# Substitutions in a minibinder against a Methanobacterium EVE domain-containing protein

The target is an EVE domain-containing protein from Methanobacterium.

Target sequence: MVNYWLWVAKEDSMNDNDEVGSCQRWDGCDPDTEIGDYVLIYRISPHRDIKYLGEITKDCFLNTSKLPNEEYYCEFKILSNFEDELELKDMKDETELVEWYPLKNKFHKRLFSITEDYWKVLEKLIISKNQSSKDVFLN

Starting minibinder sequence: GIPTSYDVSKLLDKLFNEIDKYAKTDEEKKEVLEKFIKDNGISEKVAKILREYLDAFIEIGEKDDNSLELMNLLFDVQDQIVKVLRQ

Predicted complex (target, then binder):
């Protein structure tokens, strides 16, 4: 079973190479994260948008140097860098997202799980703005 | 076991899920919090932190450009609760 995740990322969280196929490290992932899971990256201010789709390529690892604030990290490969980002305003305008927990709670956590139903809504919205992404989501 | 920040994050998730499910207004959120404190046997030291957290969450949530502040608030609250629970 594939899990779907949302990473709420600060400006400096990703390395500079954000091209499709590049590798990123995600600090603060869930211990249940597995290879083959998908992640959408929401960028906080100043961007306020979902910019990237990633696929987890390395199971999570515990960073023991941070006791008692232990933190898991994993790696993902960028599958899409959306040319027309899914903006916060687009999500607020979508009636199917009005009860979506991350949006209702103003993206207050670094990590959220996304249900399959909400993932399909996000997918539809992203594809409507980025037709080239259709093949990546359908695969 | 010894409480961790992960254990506290689970407690906060439970609270926010109940707020999400049962509260429409800021006043109702505070009522849900008081019921949560009672139902889960939350100590007064932790309850004080949770009340301050909810007040700050509401206040910061009214601001423009609040994402970093909300994230930092959550980390600070988790650290405070962990410290109380380890005493």
């Amino acid at each position: 079973m594939v899990n779907y995740w949302l990473w709420v990322a600060k400006e400096d969280s990703m390395n500079d190479n954000d091209e499709v196929g590049s590798c990123q490290r995600w600090d603060g992932c869930d211990p249940d994260t597995e290879i083959g899971d998908y992640v959408l990256i929401y960028r906080i201010s100043p961007h306020r948008d979902i910019k990237y789709l990633g696929e987890i390529t390395k199971d999570c690892f515990l960073n023991t140097s941070k006791l008692p604030n232990e933190e898991y990290y994993c790696e993902f490969k960028i599958l899409s860098n959306f040319e027309d980002e899914l903006e916060l305003k687009d999500m607020k305008d979508e009636t199917e997202l009005v009860e979506w927990y991350p949006l209702k709670n103003k993206f207050h956590k670094r990590l959220f799980s996304i249900t399959e139903d909400y993932w399909k809504v996000l997918e539809k919205l992203i594809i409507s703005k980025n037709q080239s992404s259709k093949d990546v989501f359908l695969n | 076991g010894i409480p961790t920040s992960y254990d506290v994050s689970k407690l906060l998730d439970k609270l926010f899920n109940e707020i999400d499910k049962y509260a429409k207004t800021d006043e109702e959120k505070k009522e849900v919090l008081e019921k949560f404190i009672k139902d889960n046997g939350i100590s007064e030291k932790v309850a004080k932190i949770l009340r301050e957290y909810l007040d700050a969450f509401i206040e910061i949530g009214e601001k423009d450009d609040n994402s970093l502040e909300l994230m930092n608030l959550l980390f600070d609250v988790q650290d405070q609760i962990v410290k109380v629970l380890r005493q």

All structures, and all judgements of whether binding rises, falls or holds, are computed rather than measured.

## 1. L70F/F75L

There is reason to expect that L70F/F75L weakens binding, so the starting design remains the incumbent, the best design so far. In binder helix 4, F70 keeps leucine's contact with target H108 and adds K106, while L75 still lies against target R110. The smaller side chain at 75 may cover the arginine less well.

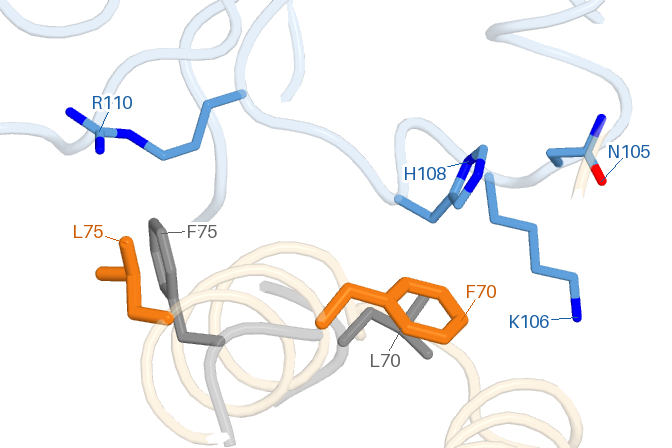
L70F/F75L near target K106, H108 and R110, with old side chains in gray, new ones in orange and target residues in blue. Throughout, dashed lines are the polar contacts of just the one model drawn; the text counts only contacts that most of the models share.

## 2. F16P/D65G

In the model, F16P/D65G looks like a long step backward, with no reliable pose. In the incumbent, F16 only grazes the target, while the loop residue D65 hydrogen-bonds to target S45 and forms a salt bridge with R48. Glycine removes that carboxylate, and proline probably distorts helix 1.

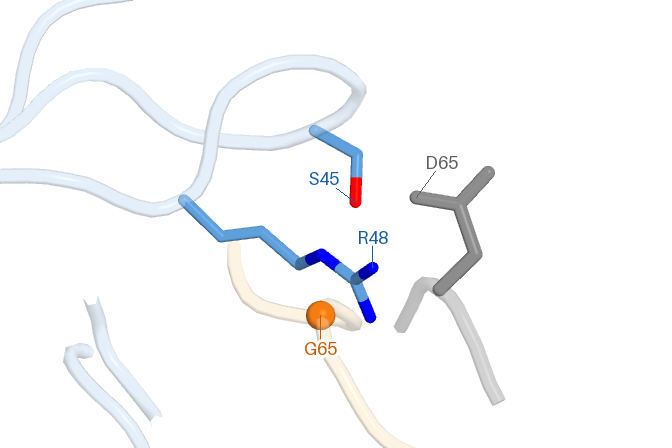
D65G beside target S45 and R48.

## 3. Y6W/L70Y

The computed effect of Y6W/L70Y is reduced engagement of the target. Binder Y6, in helix 1, ordinarily rests on target P31, and binder L70 on target H108. The larger rings may fit poorly, but the mutant's placement is too uncertain to tell.

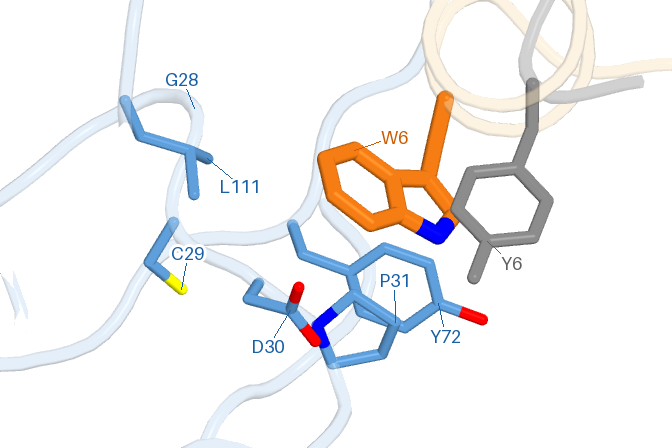
Y6W near target D30, P31, Y72 and L111.

## 4. S5T/D13W/N66D

For S5T/D13W/N66D, predicted affinity stays about level, and the incumbent is kept. In helix 1, T5 gains a hydrogen bond to the backbone of target E70, while W13 trades a salt bridge with target K109 for packing against Y101. In the loop, where asparagine made little contact, D66 settles among target Y42, I44, S45 and F107 and pairs with R48. Binder D20 and D65 lose their salt bridges, so gains and losses plausibly cancel.

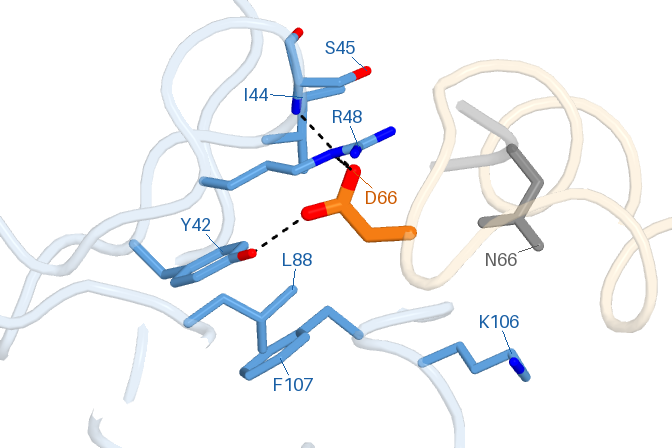
N66D among target Y42, I44, S45, R48 and F107, with the old binder superimposed on the new pose.

## 5. D20E/F57W/R86Q

D20E/F57W/R86Q yields a binder expected to grip the target less firmly. Binder E20 preserves the contacts with target Y101 and K104, and W57, in helix 3, still meets target H108. Q86, at the end of helix 4, gives up arginine's contact with target P68, which may contribute to the decline.

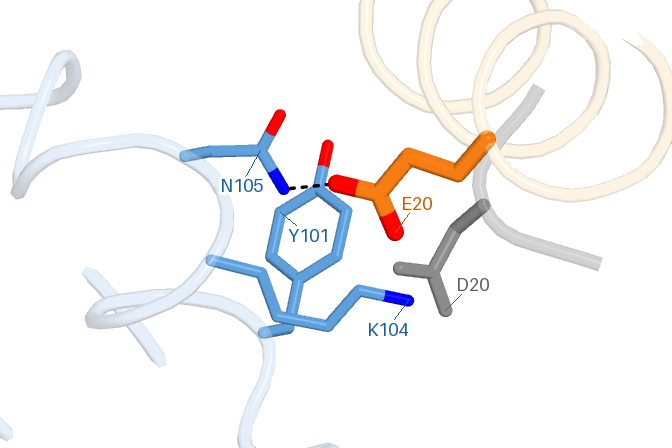
D20E beside target Y101, K104 and N105.

## 6. D20N/L74Y

D20N/L74Y can be expected to strengthen binding, and this mutant becomes the incumbent. In helix 1, N20 exchanges the salt bridge with target K104 for packing against it and a hydrogen bond to N105. In helix 4, Y74 spans target H108 and K109, where leucine reached only K109. Binder D13 and F16 also engage target Y101, suggesting that helix 1 sits better, although either substitution could be responsible.

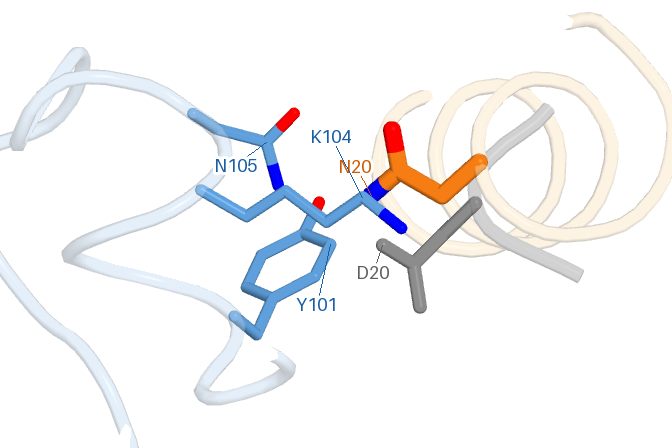
D20N beside target Y101, K104 and N105.

## 7. K48E/M71Y

K48E/M71Y looks like an improvement in the model, and both substitutions are carried forward. In helix 4 of the incumbent, M71 touches only target V8, whereas Y71 lies against target V8, K10, I44 and R110. A broad ring probably suits this patch of aliphatic side chains and long basic ones. Binder position 48, in helix 3, has no lasting contact before or after, though its charge reversal could matter indirectly.

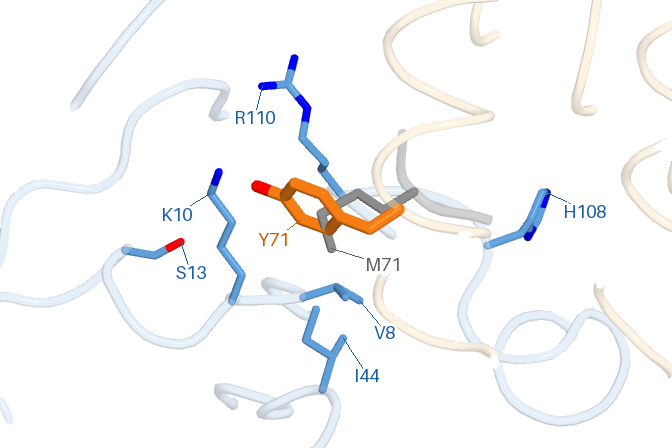
M71Y among target V8, K10, I44 and R110.

## 8. T4I/Y71K/Y74L

With T4I/Y71K/Y74L, predicted engagement is greatly reduced, and no dependable pose emerges. The binder's loop residue T4 only brushes target E70 in the incumbent. Removal of both tyrosines, which cover the target's V8 patch and its H108 and K109, therefore seems the likelier cause.

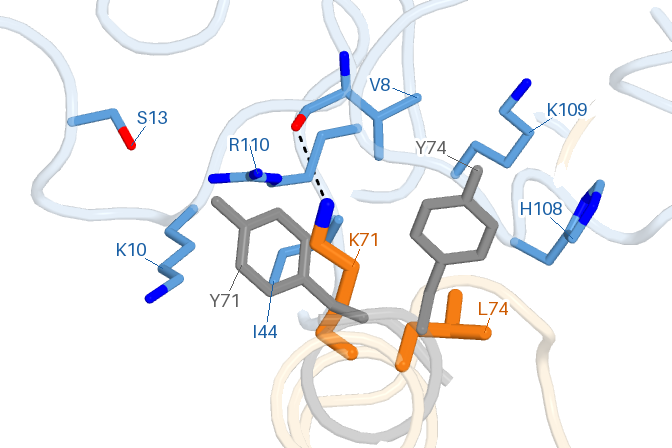
Y71K/Y74L near target V8, I44, H108, K109 and R110.

## 9. F16N/D65Y/N66W

For F16N/D65Y/N66W, computed affinity falls sharply. The new loop aromatics find partners: Y65 meets target L88, K106 and F107, and W66 meets target V8, I44, H108 and K109. However, D65's polar bonds disappear, N16 loses phenylalanine's packing against target Y101, N105 and H108, and binder D13 releases Y101. Added bulk in the loop apparently cannot make up for these losses.

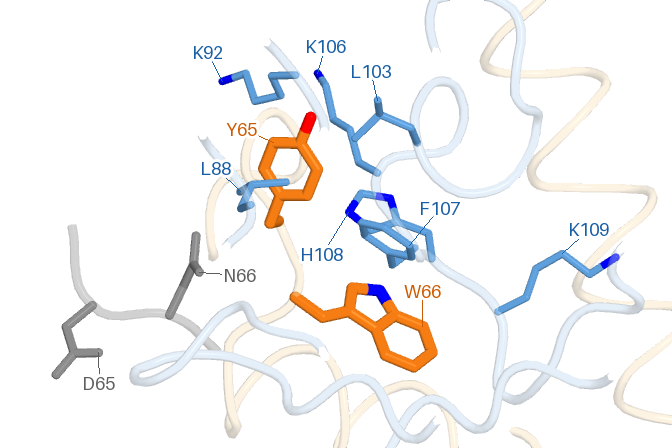
D65Y/N66W near target L88, K106, F107 and H108, with the old binder superimposed on the new pose.

## 10. S5K/Y74L

S5K/Y74L gives a binder predicted to hold the target far less firmly. Where serine made little contact, K5 forms a salt bridge with target E71 but also approaches the like charge of R110. Binder L74 keeps target K109 and loses H108. Repulsion and reduced packing may both contribute.

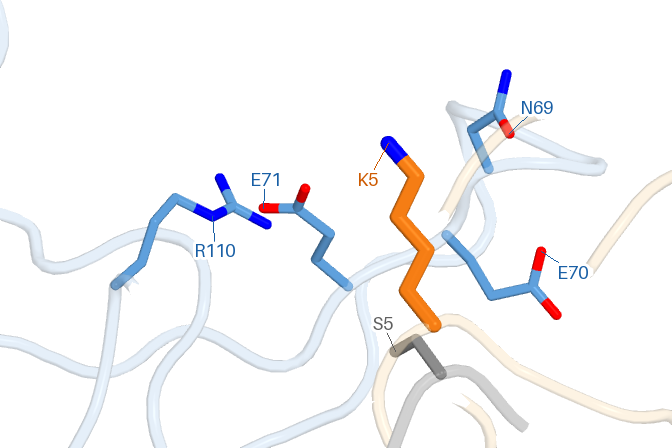
S5K near target N69, E70, E71 and R110.

## 11. Y74L/R86K

There is reason to expect much weaker binding from Y74L/R86K. Binder L74 again loses target H108, and K86 lacks arginine's hydrogen bond to the backbone of target P68. New hydrogen bonds from binder S5 do not appear to compensate. The recurring loss suggests that contact with H108 matters.

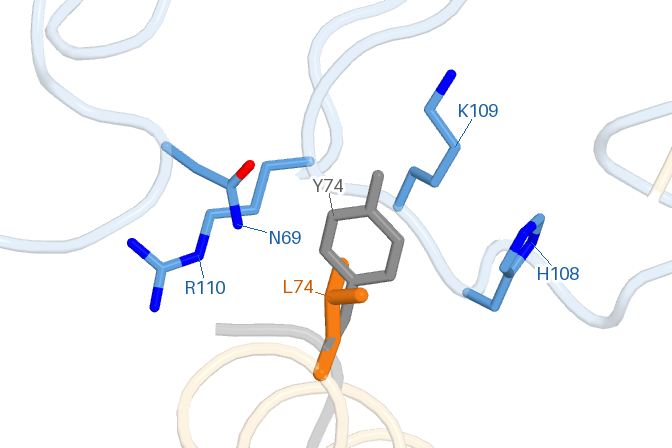
Y74L near target H108, K109 and R110.

## 12. Y71K/R86K

As modelled, Y71K/R86K looks like a major setback. Here binder K86 retains the hydrogen bond to target P68, which directs suspicion toward the other substitution. Binder K71 loses target I44 and places a positive charge against K10 and R110, probably a poor replacement for a neutral ring.

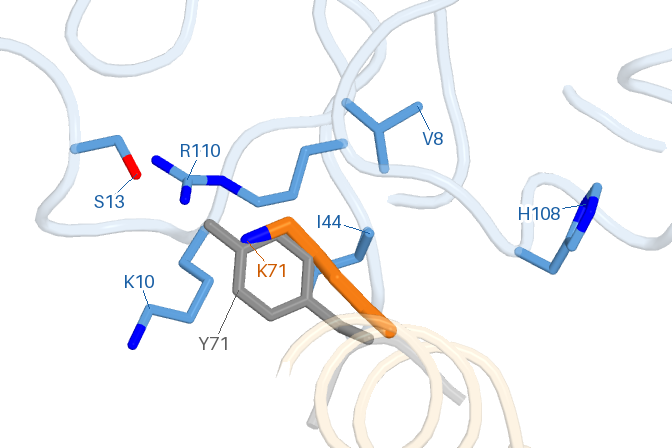
Y71K among target V8, K10, I44 and R110.

## 13. L68K/L73E/Y74L

The predicted effect of L68K/L73E/Y74L is improved engagement, and all three helix 4 substitutions enter the incumbent. K68 replaces packing against target I44 with a salt bridge to E11, while binder position 73 remains without a stable contact. The pose shifts, so that L74 now retains target H108 rather than K109. Binder Y53 also engages H108 and binder L12 reaches K109, while D65 loses its bonds to target S45 and R48.

Leucine at 74 thus appears acceptable in this new arrangement, perhaps because both target residues remain covered.

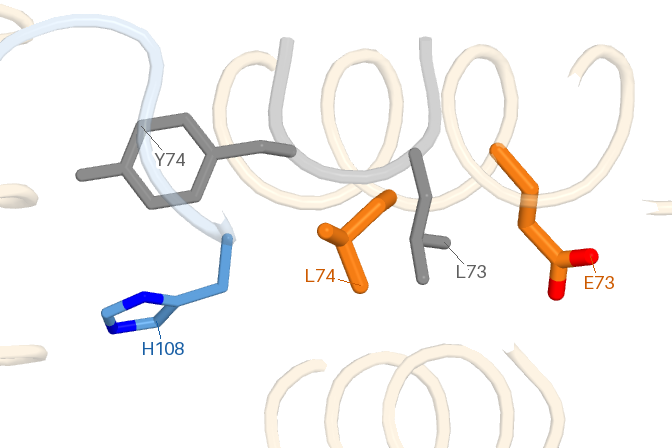
L73E/Y74L with target H108, the old binder superimposed on the new pose.

## 14. F57L/F75M

For F57L/F75M, modelled affinity falls. In the shifted pose, binder F57 lies across target N105, K106 and H108, and binder F75 across target V8, K10, K109 and R110. Leucine loses N105 and a backbone hydrogen bond to K106, and methionine loses V8. Both sites seem to prefer a ring, though their contributions cannot be separated.

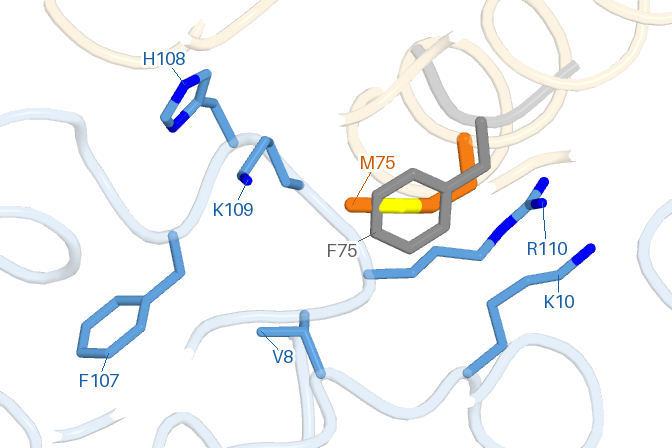
F75M among target V8, K10, K109 and R110.

## 15. S67T/V77K

S67T/V77K yields a binder expected to grip more firmly, and it becomes the incumbent. In helix 4, T67 rests against target S45, which serine scarcely reached, plausibly through its added methyl group. Binder position 77 has no persistent contact as valine or lysine, so the contacts do not explain any part it plays.

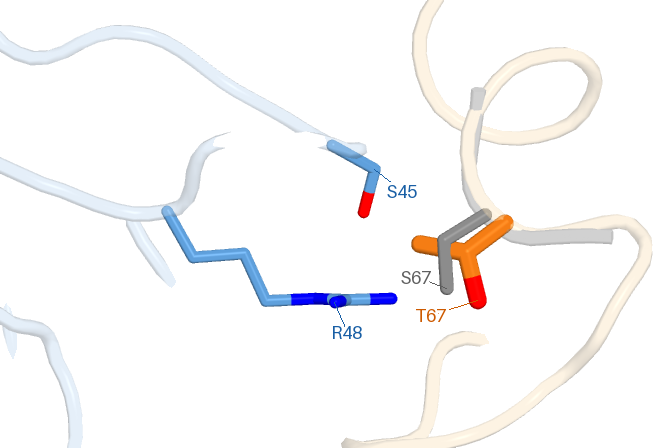
S67T beside target S45 and R48.

## 16. Y71I/L74I

Y71I/L74I is expected to weaken binding substantially. Binder I71 still touches target I44 but cannot make tyrosine's hydrogen bond to the K106 backbone, and I74 hardly reaches target H108. Backbone bonds from binder F57 and I60 to target K106 also disappear. The β-branched side chains may loosen the hold on this target loop more than new salt bridges from binder D64 and D65 can offset.

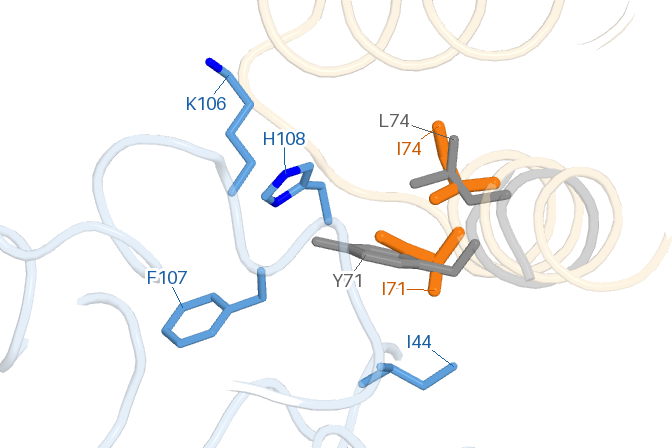
Y71I/L74I near target I44, K106, F107 and H108.

## 17. T4L/I60E

With T4L/I60E, computed engagement is much reduced. Both binder loop positions disengage as the pose shifts: L4 loses threonine's contact with target Y72, and E60 loses isoleucine's packing and backbone hydrogen bond with target K106. Glutamate forms no salt bridge with that lysine, suggesting that fit matters more here than opposite charge.

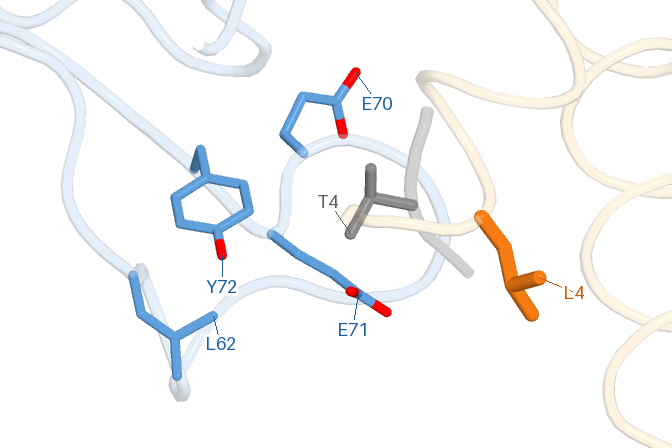
T4L near target L62, E70, E71 and Y72.

## 18. F16E/N17H/N72K

For F16E/N17H/N72K, predicted affinity drops steeply. Binder E16 hydrogen-bonds to target Y101 and H108 but gives up packing against Y101 and N105. Nearby, binder L12 releases target K109 and binder D13 releases target Y101. The replaced asparagines made only glancing contacts and their successors make no stable ones, so loss of the ring is the likeliest explanation.

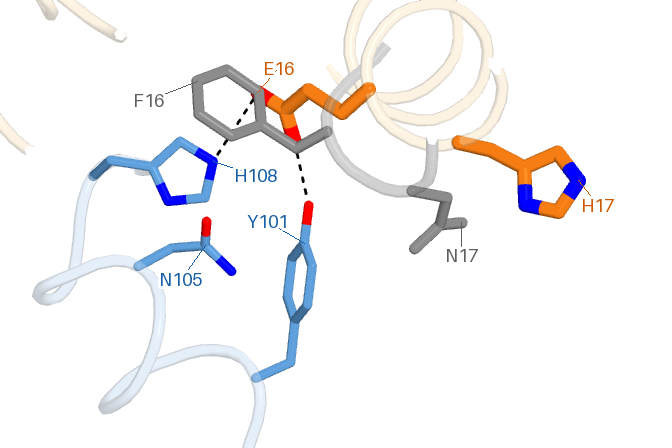
F16E/N17H near target Y101, N105 and H108.

## The resulting design and the target's preferences

The best design is mutant 15, which carries D20N/K48E/S67T/L68K/M71Y/L73E/V77K relative to the start. It is predicted to bind far better than the starting design, with a confidently modelled interface.

Final sequence: GIPTSYDVSKLLDKLFNEINKYAKTDEEKKEVLEKFIKDNGISEKVAEILREYLDAFIEIGEKDDNTKELYNELFDKQDQIVKVLRQ

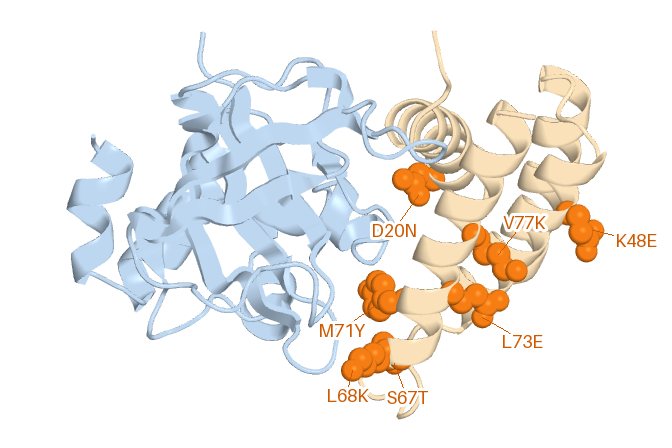
The final complex, with the target in pale blue, the binder in pale orange and side chains that differ from the start as orange spheres.

The predictions favor a binder that surrounds the target's K106 to R110 loop and neighbouring Y101 and N105 with aromatic and aliphatic side chains. Because every mutant combines substitutions, individual preferences remain inferences. The binder's central contacts come from phenylalanines at 16, 57 and 75, tyrosines at 53 and 71, and isoleucine at 60. Position 74 appears to need a side chain that reaches target H108, whether tyrosine or, in the shifted pose, leucine.

Around this centre, the predictions favor matched polar partners. Binder D13, K68, D79 and R86 form salt bridges with target K109, E11, R110 and E70, respectively. A neutral amide at binder position 20 hydrogen-bonds to target N105, and threonine at 67 fits against target S45.

They disfavor replacing the rings at binder positions 16, 57, 71 and 75 with nonaromatic side chains, introducing an acid at 60, or placing lysine at 5 or 71 near target R110. Additional contacts at the edge do not appear to repay lost packing at the centre.